# Fitting a nanobody to Peptidase M15

How does a binder grip a surface where small nonpolar side chains sit beside charged ones? Prolines, alanines and valines offer only modest areas to pack against, while arginines are long, flexible and comfortable in water. That is the problem posed by this site on Peptidase M15 from Actinomycetes, which spans helix, strand and loop.

The target sequence: MAGDQFLNATLEVKRKFIRRKAGEMGLTVTSEYRNDPNSFHGKNRAIDVAGAPAAMARFFRAFEPLAREKKGVRELFYDPVGAWDNFQRIPPVGGHSDHVHIAFDPPPTSS

The starting nanobody: EVQLVESGGGLVQAGGSLRLSCVASGINISEEQLAWYRQPPGNERDWVATIDTGWISYADSVKGRFTVSRDNAKNTLYLQMNSLEPEDTATYYCWDVYTDIWGQGTLVTVSS

This is the structural model for those sequences.
């Protein structure tokens, strides 16, 4: 999915694409919704995936352009490989050595 | 052919220090994202530290005690381990993220 296609997709389409990419890489979705209204998981805007380190690294790299280029990935965390928050590369945030966390935005409200 | 070969493991008393080496061939480590992992006896591999262009990061359990570095002229990654504890006993592996190549590992045993 091209960057602009992801950016403009509905949250449901974004979740489906993320789940599909995870499955293609042999990763298991380990979390989506949590009863935590102050988190992106509580807003159903985050997915955690887990599997082999190489597969998690590939997943992180695949979504990295969408975080870097402001194309709808708000957070992308995997401690062994890196972290992106609010479209900025940041130091790894901790607590993400055994999974990749990806949080995503709804489509923009104006064209 | 990409290869990573770890060395420097051994038996050390608690409180001691060791330096592990990971010699790379077939890649230029100055351009790679490289990590140290460890596998305690009977457990899964755990992330220890990563060195990338511009960033070095450590697992909480080793922060302040372990230091990653590289010597580009020798194409070698290092892990300096200080203040070793029995819980640091493990086989230590280096991993090149881009190529998904692991070394064979080097055993560190920390005695109390």
């Amino acid at each position: 999915m091209a960057g602009d296609q992801f950016l403009n997709a509905t949250l449901e389409v974004k979740r489906k694409f993320i789940r599909r990419k995870a499955g293609e890489m042999g990763l298991t979705v380990t979390s989506e919704y949590r009863n935590d209204p102050n988190s992106f998981h509580g807003k159903n805007r985050a997915i955690d995936v887990a599997g082999a380190p190489a597969a998690m690294a590939r997943f992180f790299r695949a979504f990295e352009p969408l975080a870097r280029e402001k194309k709808g990935v708000r957070e992308l965390f995997y401690d062994p490989v890196g972290a992106w928050d609010n479209f900025q590369r940041i130091p790894p945030v901790g607590g993400h050595s055994d999974h990749v966390h990806i949080a995503f935005d709804p489509p923009p409200t104006s064209s | 052919e990409v290869q990573l070969v770890e060395s420097g493991g051994g038996l050390v008393q608690a409180g001691g220090s060791l330096r592990l080496s990971c010699v790379a061939s077939g890649i230029n480590i100055s351009e790679e994202q490289l990590a140290w992992y460890r596998q305690p006896p009977g457990n899964e591999r755990d992330w220890v530290a990563t060195i990338d262009t511009g960033w070095i990061s450590y697992a909480d359990s080793v922060k302040g005690r372990f230091t990653v570095s590289r010597d580009n002229a020798k194409n070698t990654l290092y892990l300096q381990m200080n203040s070793l504890e029995p819980e640091d006993t493990a086989t230590y592996y280096c991993w090149d993220v881009y190529t998904d190549i692991w070394g064979q590992g080097t055993l560190v045993t920390v005695s109390s």

Residues are numbered sequentially along each chain, not by an antibody scheme. At the start, the nanobody's CDR3 loop and framework residue W102 lie against the target's helical residues P53, A54 and R61. CDR1 reaches the target's R61 and V81, while CDR2 and framework residue W47 cover the target loops around P80 and P92.

Each variant makes one replacement in the incumbent, the best design so far. All structures here are computed, and every gain, loss or lack of effect is likewise an estimate rather than a measurement.

## 1. V97W

Predicted binding is unchanged by V97W in CDR3. The valine only grazes the target's A57 and V81, whereas tryptophan rests against F60, R61 and V81 and makes a backbone hydrogen bond to R61.

The pose also shifts. Binder Q33 gains a hydrogen bond to target R89 and binder W95 reaches target V81, but the binder's T50, W55 and S57 lose their packing against the target's P80, R89 and P92, respectively. These changes may cancel out. Valine stays.

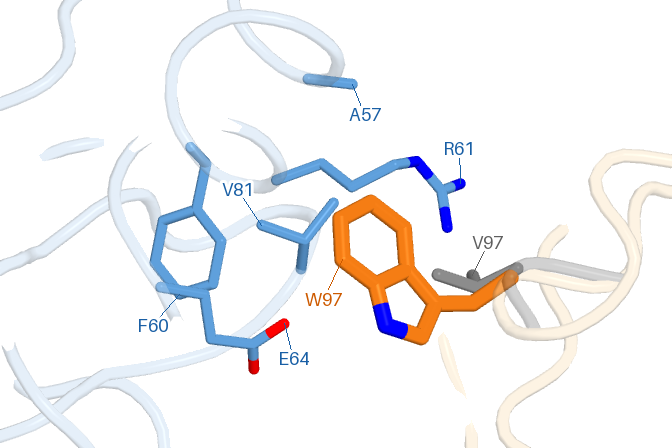
V97W near target A57, F60, R61 and V81, with the old binder laid onto the new pose, the old side chain in gray, the new one in orange and target residues in blue. In every panel, a dashed line is a polar contact in that particular model; the description keeps to bonds found in a majority of the models.

## 2. D100M

With D100M, also in CDR3, predicted affinity falls. The aspartate sits against the target's helical A54, and the methionine variant has no reliable pose to compare with it. A short polar side chain may suit this spot better than a long greasy one. The replacement is dropped.

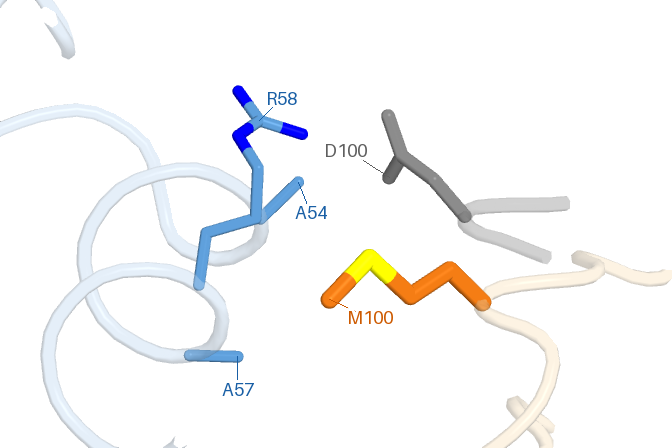
D100M beside target A54, A57 and R58.

## 3. S57L

The CDR2 replacement S57L is predicted to be damaging. Serine lies against P92 in a target loop, but with leucine the nanobody cannot be placed with confidence. There may be too little room beside the proline ring for a larger, branched side chain. The incumbent stands.

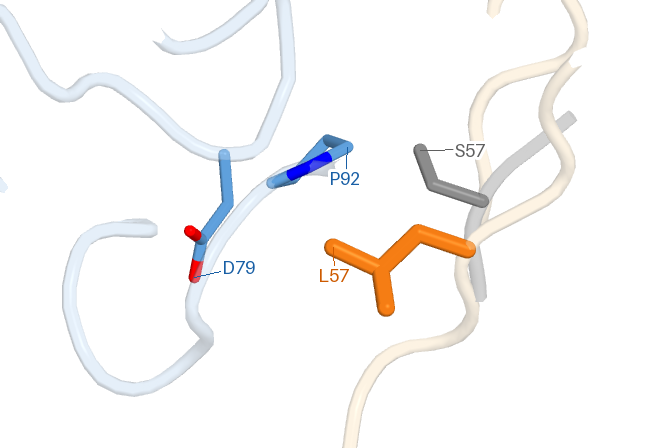
S57L with target D79 and P92.

## 4. Y98W

Y98W in CDR3 leaves predicted affinity about where it was. Tyrosine and tryptophan both lean on the target's R61, so the larger ring system seems to do the same job without adding anything useful. It is not adopted.

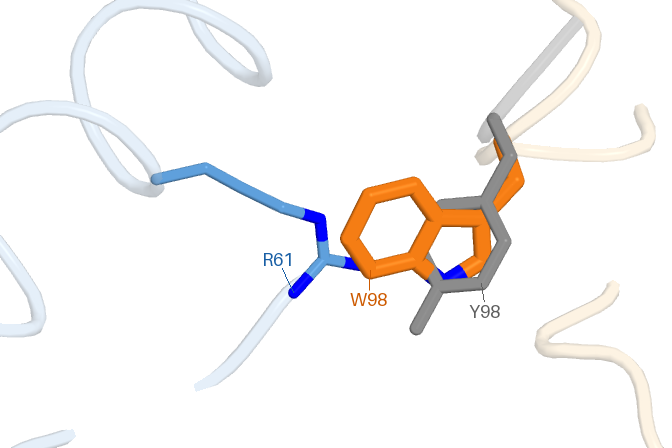
Y98W next to target R61.

## 5. W95R

A large predicted loss follows W95R in CDR3. Tryptophan covers the target's P53 and A54, while the arginine variant yields no dependable pose. Those nonpolar side chains offer a positive charge no partner, and a broad ring probably suits them much better. Tryptophan is retained.

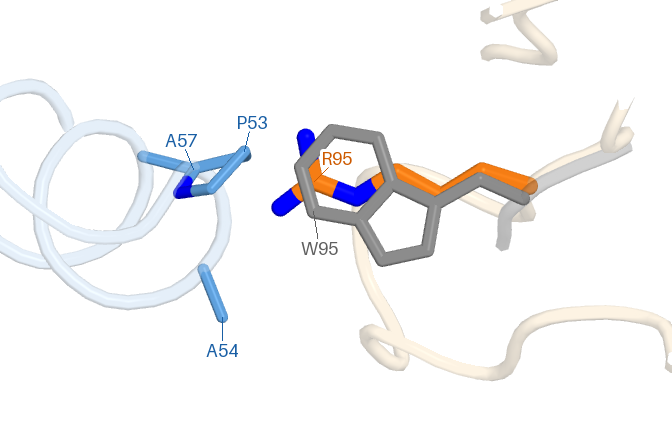
W95R with target P53, A54 and A57.

## 6. Y98D

Predicted affinity rises sharply with Y98D. Where tyrosine simply lies against the target's R61, aspartate forms a salt bridge with it. Pairing a negative carboxylate with arginine's positive guanidinium group appears to be worth far more here than contact from either aromatic side chain. This variant becomes the incumbent.

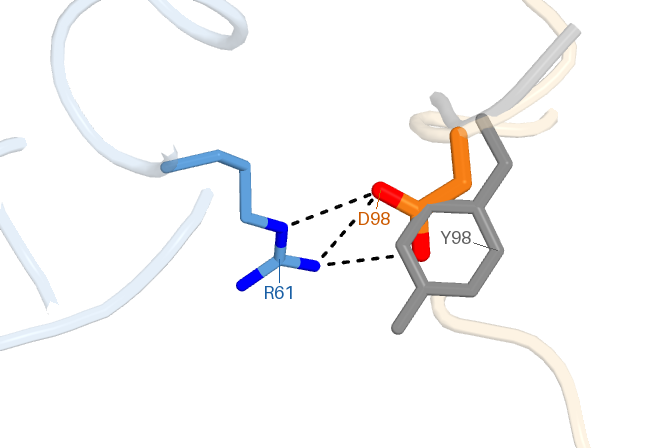
Y98D beside target R61.

## 7. D98S

D98S greatly reduces predicted binding. The salt bridge to target R61 disappears, and serine finds no lasting contact in its place. Serine is also small and polar, so the comparison suggests that aspartate's advantage comes from its charge and not merely from removing a bulky ring. Aspartate stays.

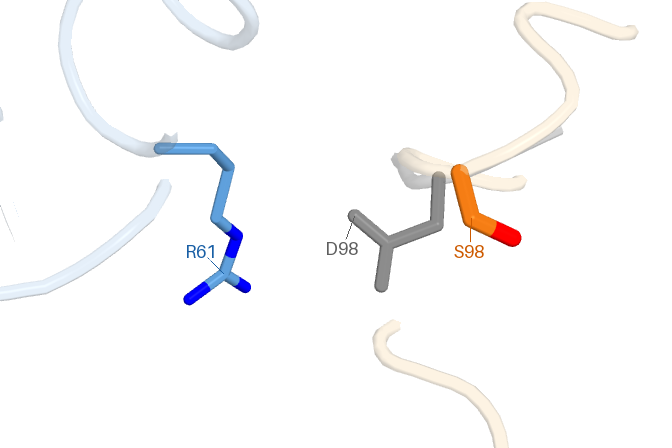
D98S with target R61.

## 8. E31D

E31D in CDR1 is predicted to be tolerated, with no real gain. Neither glutamate nor aspartate makes a steady contact with the target. The replacement keeps the charge and shortens the side chain by one carbon, which plausibly leaves the interface undisturbed. It is not carried forward.

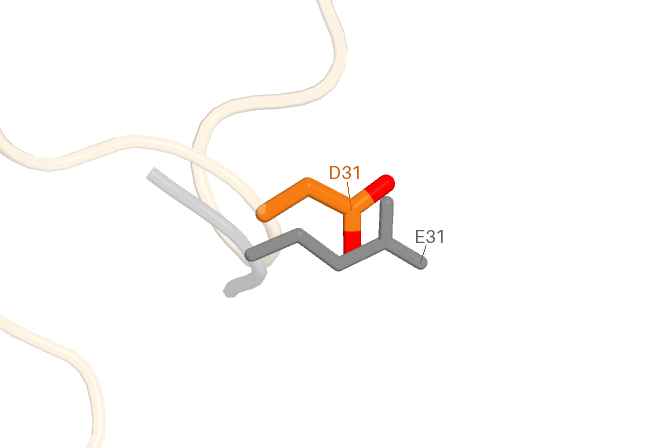
E31D, with no target residue close enough to draw.

## 9. T50Y

Predicted affinity is far lower with T50Y in CDR2. Threonine both nestles against the target's P80 and hydrogen bonds to its backbone. The tyrosine variant's pose is uncertain. Although tyrosine also has a hydroxyl, it carries it at the far end of a rigid ring, probably too far out for the same close fit. Threonine remains.

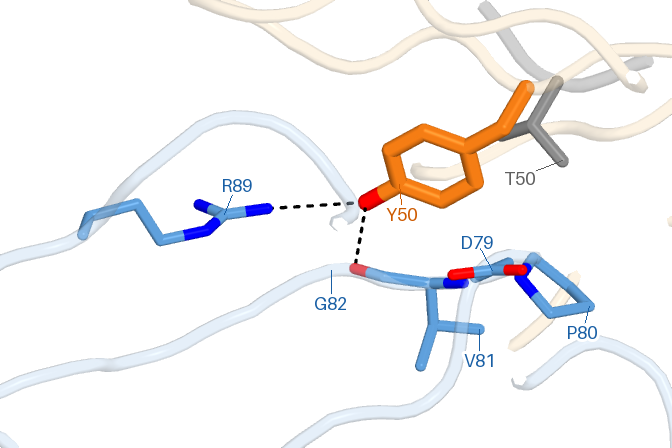
T50Y among target D79, P80, V81, G82 and R89.

## 10. S57A

S57A brings a predicted gain. Alanine touches the target's P92 just as serine does, so the contacts alone do not explain the difference. Given the predicted loss with leucine, a reasonable inference is that the proline favors a neighbor that is both small and nonpolar. S57A joins Y98D in the new incumbent.

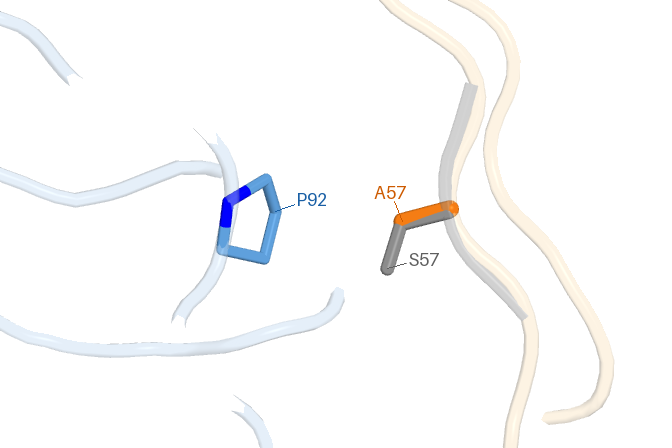
S57A next to target P92.

## 11. W95M

With W95M, predicted affinity falls steeply. Methionine fails to keep tryptophan's hold on the target's P53 and A54. Binder D100 also loses target A54, and binder W102 loses target P53. New packing of binder W55 on target P91 and binder V97 on target V81 evidently does not compensate. The tryptophan may help seat its neighbors against the helix, and it is kept.

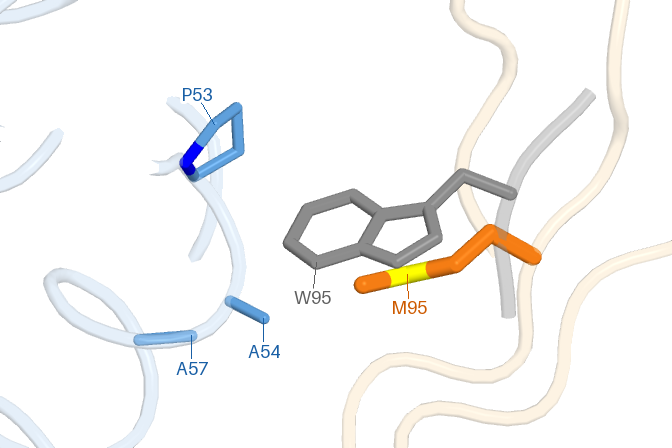
W95M near target P53, A54 and A57.

## 12. W95L

W95L is predicted to be severely damaging. It removes the ring that covers the target's P53 and A54, and no trustworthy pose emerges. Leucine and methionine are both hydrophobic, so that property alone seems insufficient. The size and flat shape of tryptophan probably matter, and the incumbent keeps it.

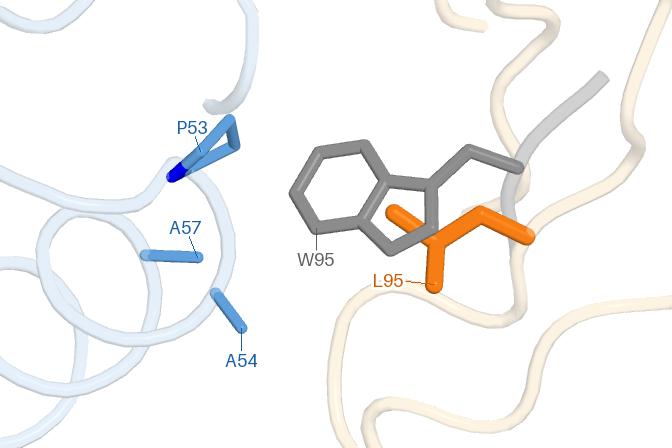
W95L beside target P53, A54 and A57.

## 13. Q33L

Predicted binding holds steady with Q33L in CDR1. Glutamine hydrogen bonds to the target's R61 and to the backbone of V81, and also packs against that valine. Leucine keeps only the packing. The hydrogen bonds may add little over those glutamine could make with water, or a more nonpolar contact may offset their loss. Glutamine stays.

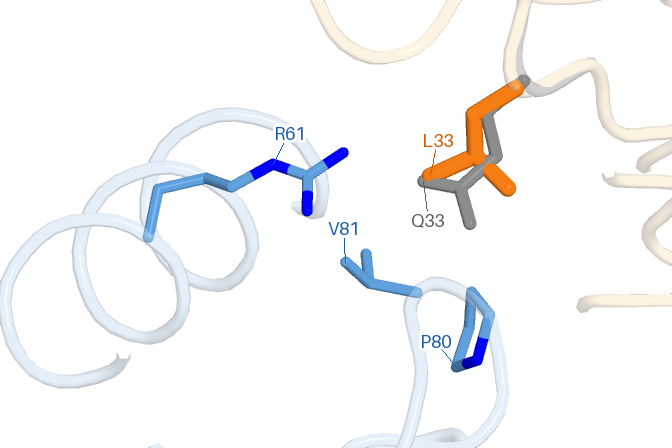
Q33L with target R61, P80 and V81.

## 14. N28D

N28D in CDR1 gives neither a predicted gain nor a loss. Neither asparagine nor aspartate engages the target consistently. An extra negative charge seems to do little at a position where it has no partner, and the incumbent is unchanged.

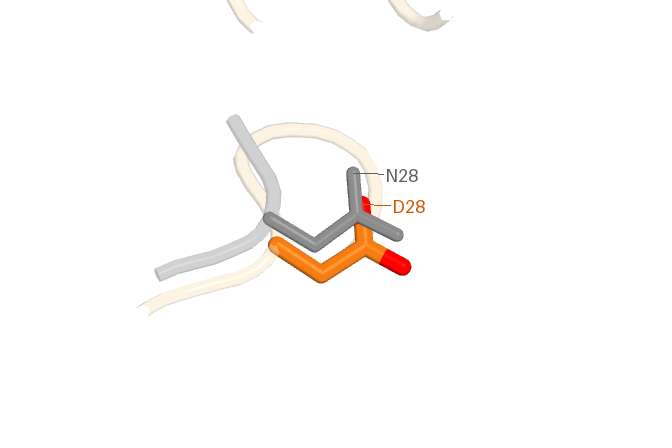
N28D, with no target residue near enough to be shown.

## 15. Q33F

Q33F produces a large predicted loss. Phenylalanine lies against the target's R61 but gives up glutamine's hydrogen bonds and its contact with target V81. Elsewhere, binder W55 picks up target R89, while the binder's framework residue Y37 loses the contact it has with target P53 in the incumbent. Since leucine sheds the same hydrogen bonds at no predicted cost, the ring's bulk or shape is the likelier cause. The variant is set aside.

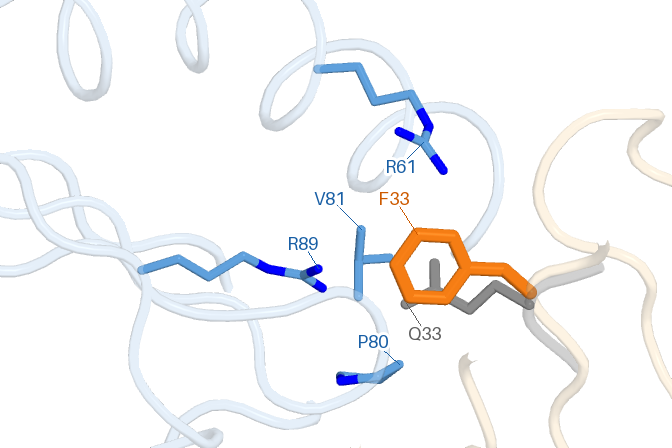
Q33F among target R61, P80, V81 and R89.

## 16. G54E

Predicted affinity is essentially the same after G54E in CDR2. Glycine has no stable contact with the target, whereas glutamate forms a salt bridge with the target's R89. The contacts do not reveal why this brings no benefit. Perhaps the cost of ordering long side chains and stripping away their water offsets the attraction. Glycine is retained.

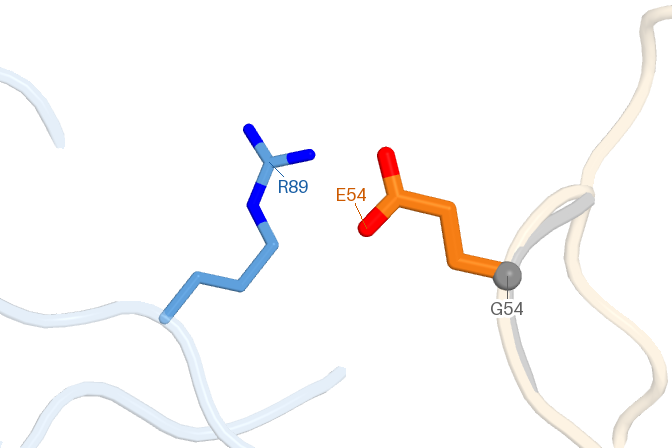
G54E next to target R89.

## 17. Q33Y

Predicted binding is strongly reduced by Q33Y. Tyrosine rests against the target's R61 and V81 and hydrogen bonds to R89, which binder W55 now touches too. Glutamine's hydrogen bonds to target R61 and V81 are gone. Despite the new contacts, the result echoes phenylalanine, suggesting that an aromatic ring fits this position poorly. The incumbent keeps glutamine.

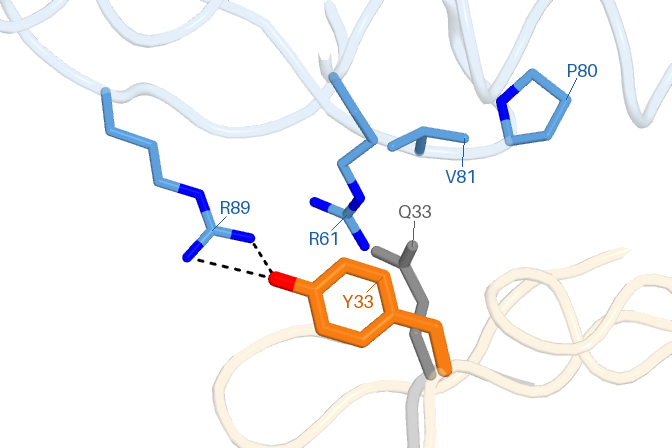
Q33Y with target R61, P80, V81 and R89.

## 18. D98Y

Restoring the original tyrosine with D98Y makes predicted affinity much lower. The salt bridge gives way to a ring that only brushes the target's R61. This supports the view that the charge pair still matters with alanine at binder position 57, and aspartate is kept.

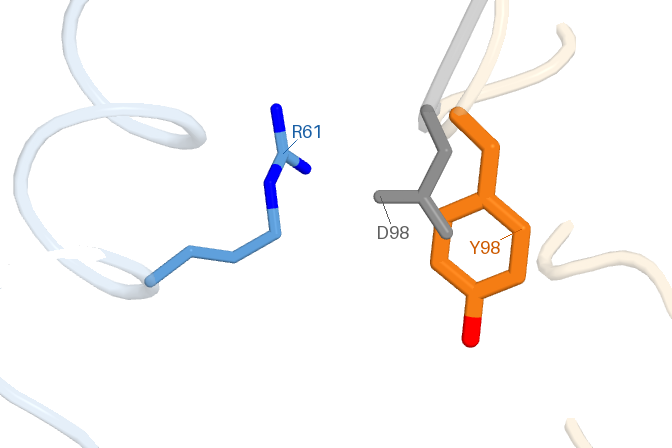
D98Y beside target R61.

## The resulting design

The best design overall is variant 10, which carries Y98D and S57A. Its predicted affinity is far higher than that of the starting nanobody, and its interface is modelled with confidence.

Its sequence: EVQLVESGGGLVQAGGSLRLSCVASGINISEEQLAWYRQPPGNERDWVATIDTGWIAYADSVKGRFTVSRDNAKNTLYLQMNSLEPEDTATYYCWDVDTDIWGQGTLVTVSS

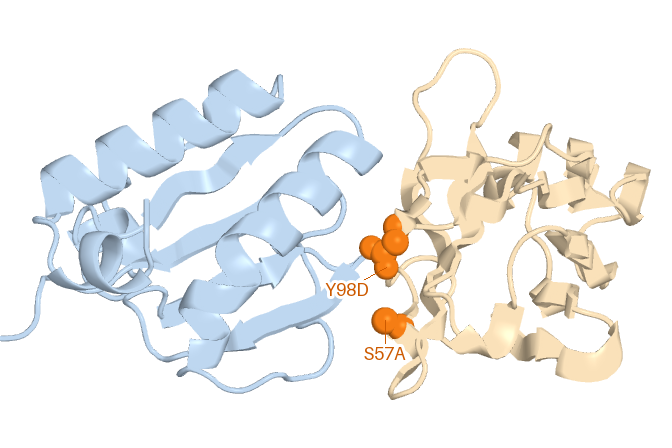
The whole final complex, with the target in pale blue, the binder in pale orange and the side chains changed by S57A and Y98D as orange spheres.

## What this target wants from a binder

Along the target's helical surface, the predictions favor aspartate at binder position 98, paired with target R61, and tryptophan at binder position 95, covering target P53 and A54. The binder's Y37, D100 and W102 complete that patch. Serine or an aromatic at 98 is best avoided, as are arginine, methionine or leucine at 95 and methionine at 100.

Against the target's strand and loops, the predictions favor compact side chains at three binder positions. Threonine at 50 meets target P80, alanine at 57 meets target P92, and glutamine or leucine at 33 meets target V81. Tyrosine at 50, leucine at 57 and phenylalanine or tyrosine at 33 all lower predicted affinity. The binder's W47 and W55 also pack in this region, though neither is tested by a replacement.

Extra contacts are not enough in themselves, since neither a bigger side chain at binder position 97 nor a new salt bridge from binder position 54 improves predicted binding. What the predictions favor is an acid placed at the target's R61, a broad ring over its P53 and A54, and a close, uncrowded fit beside its loop prolines.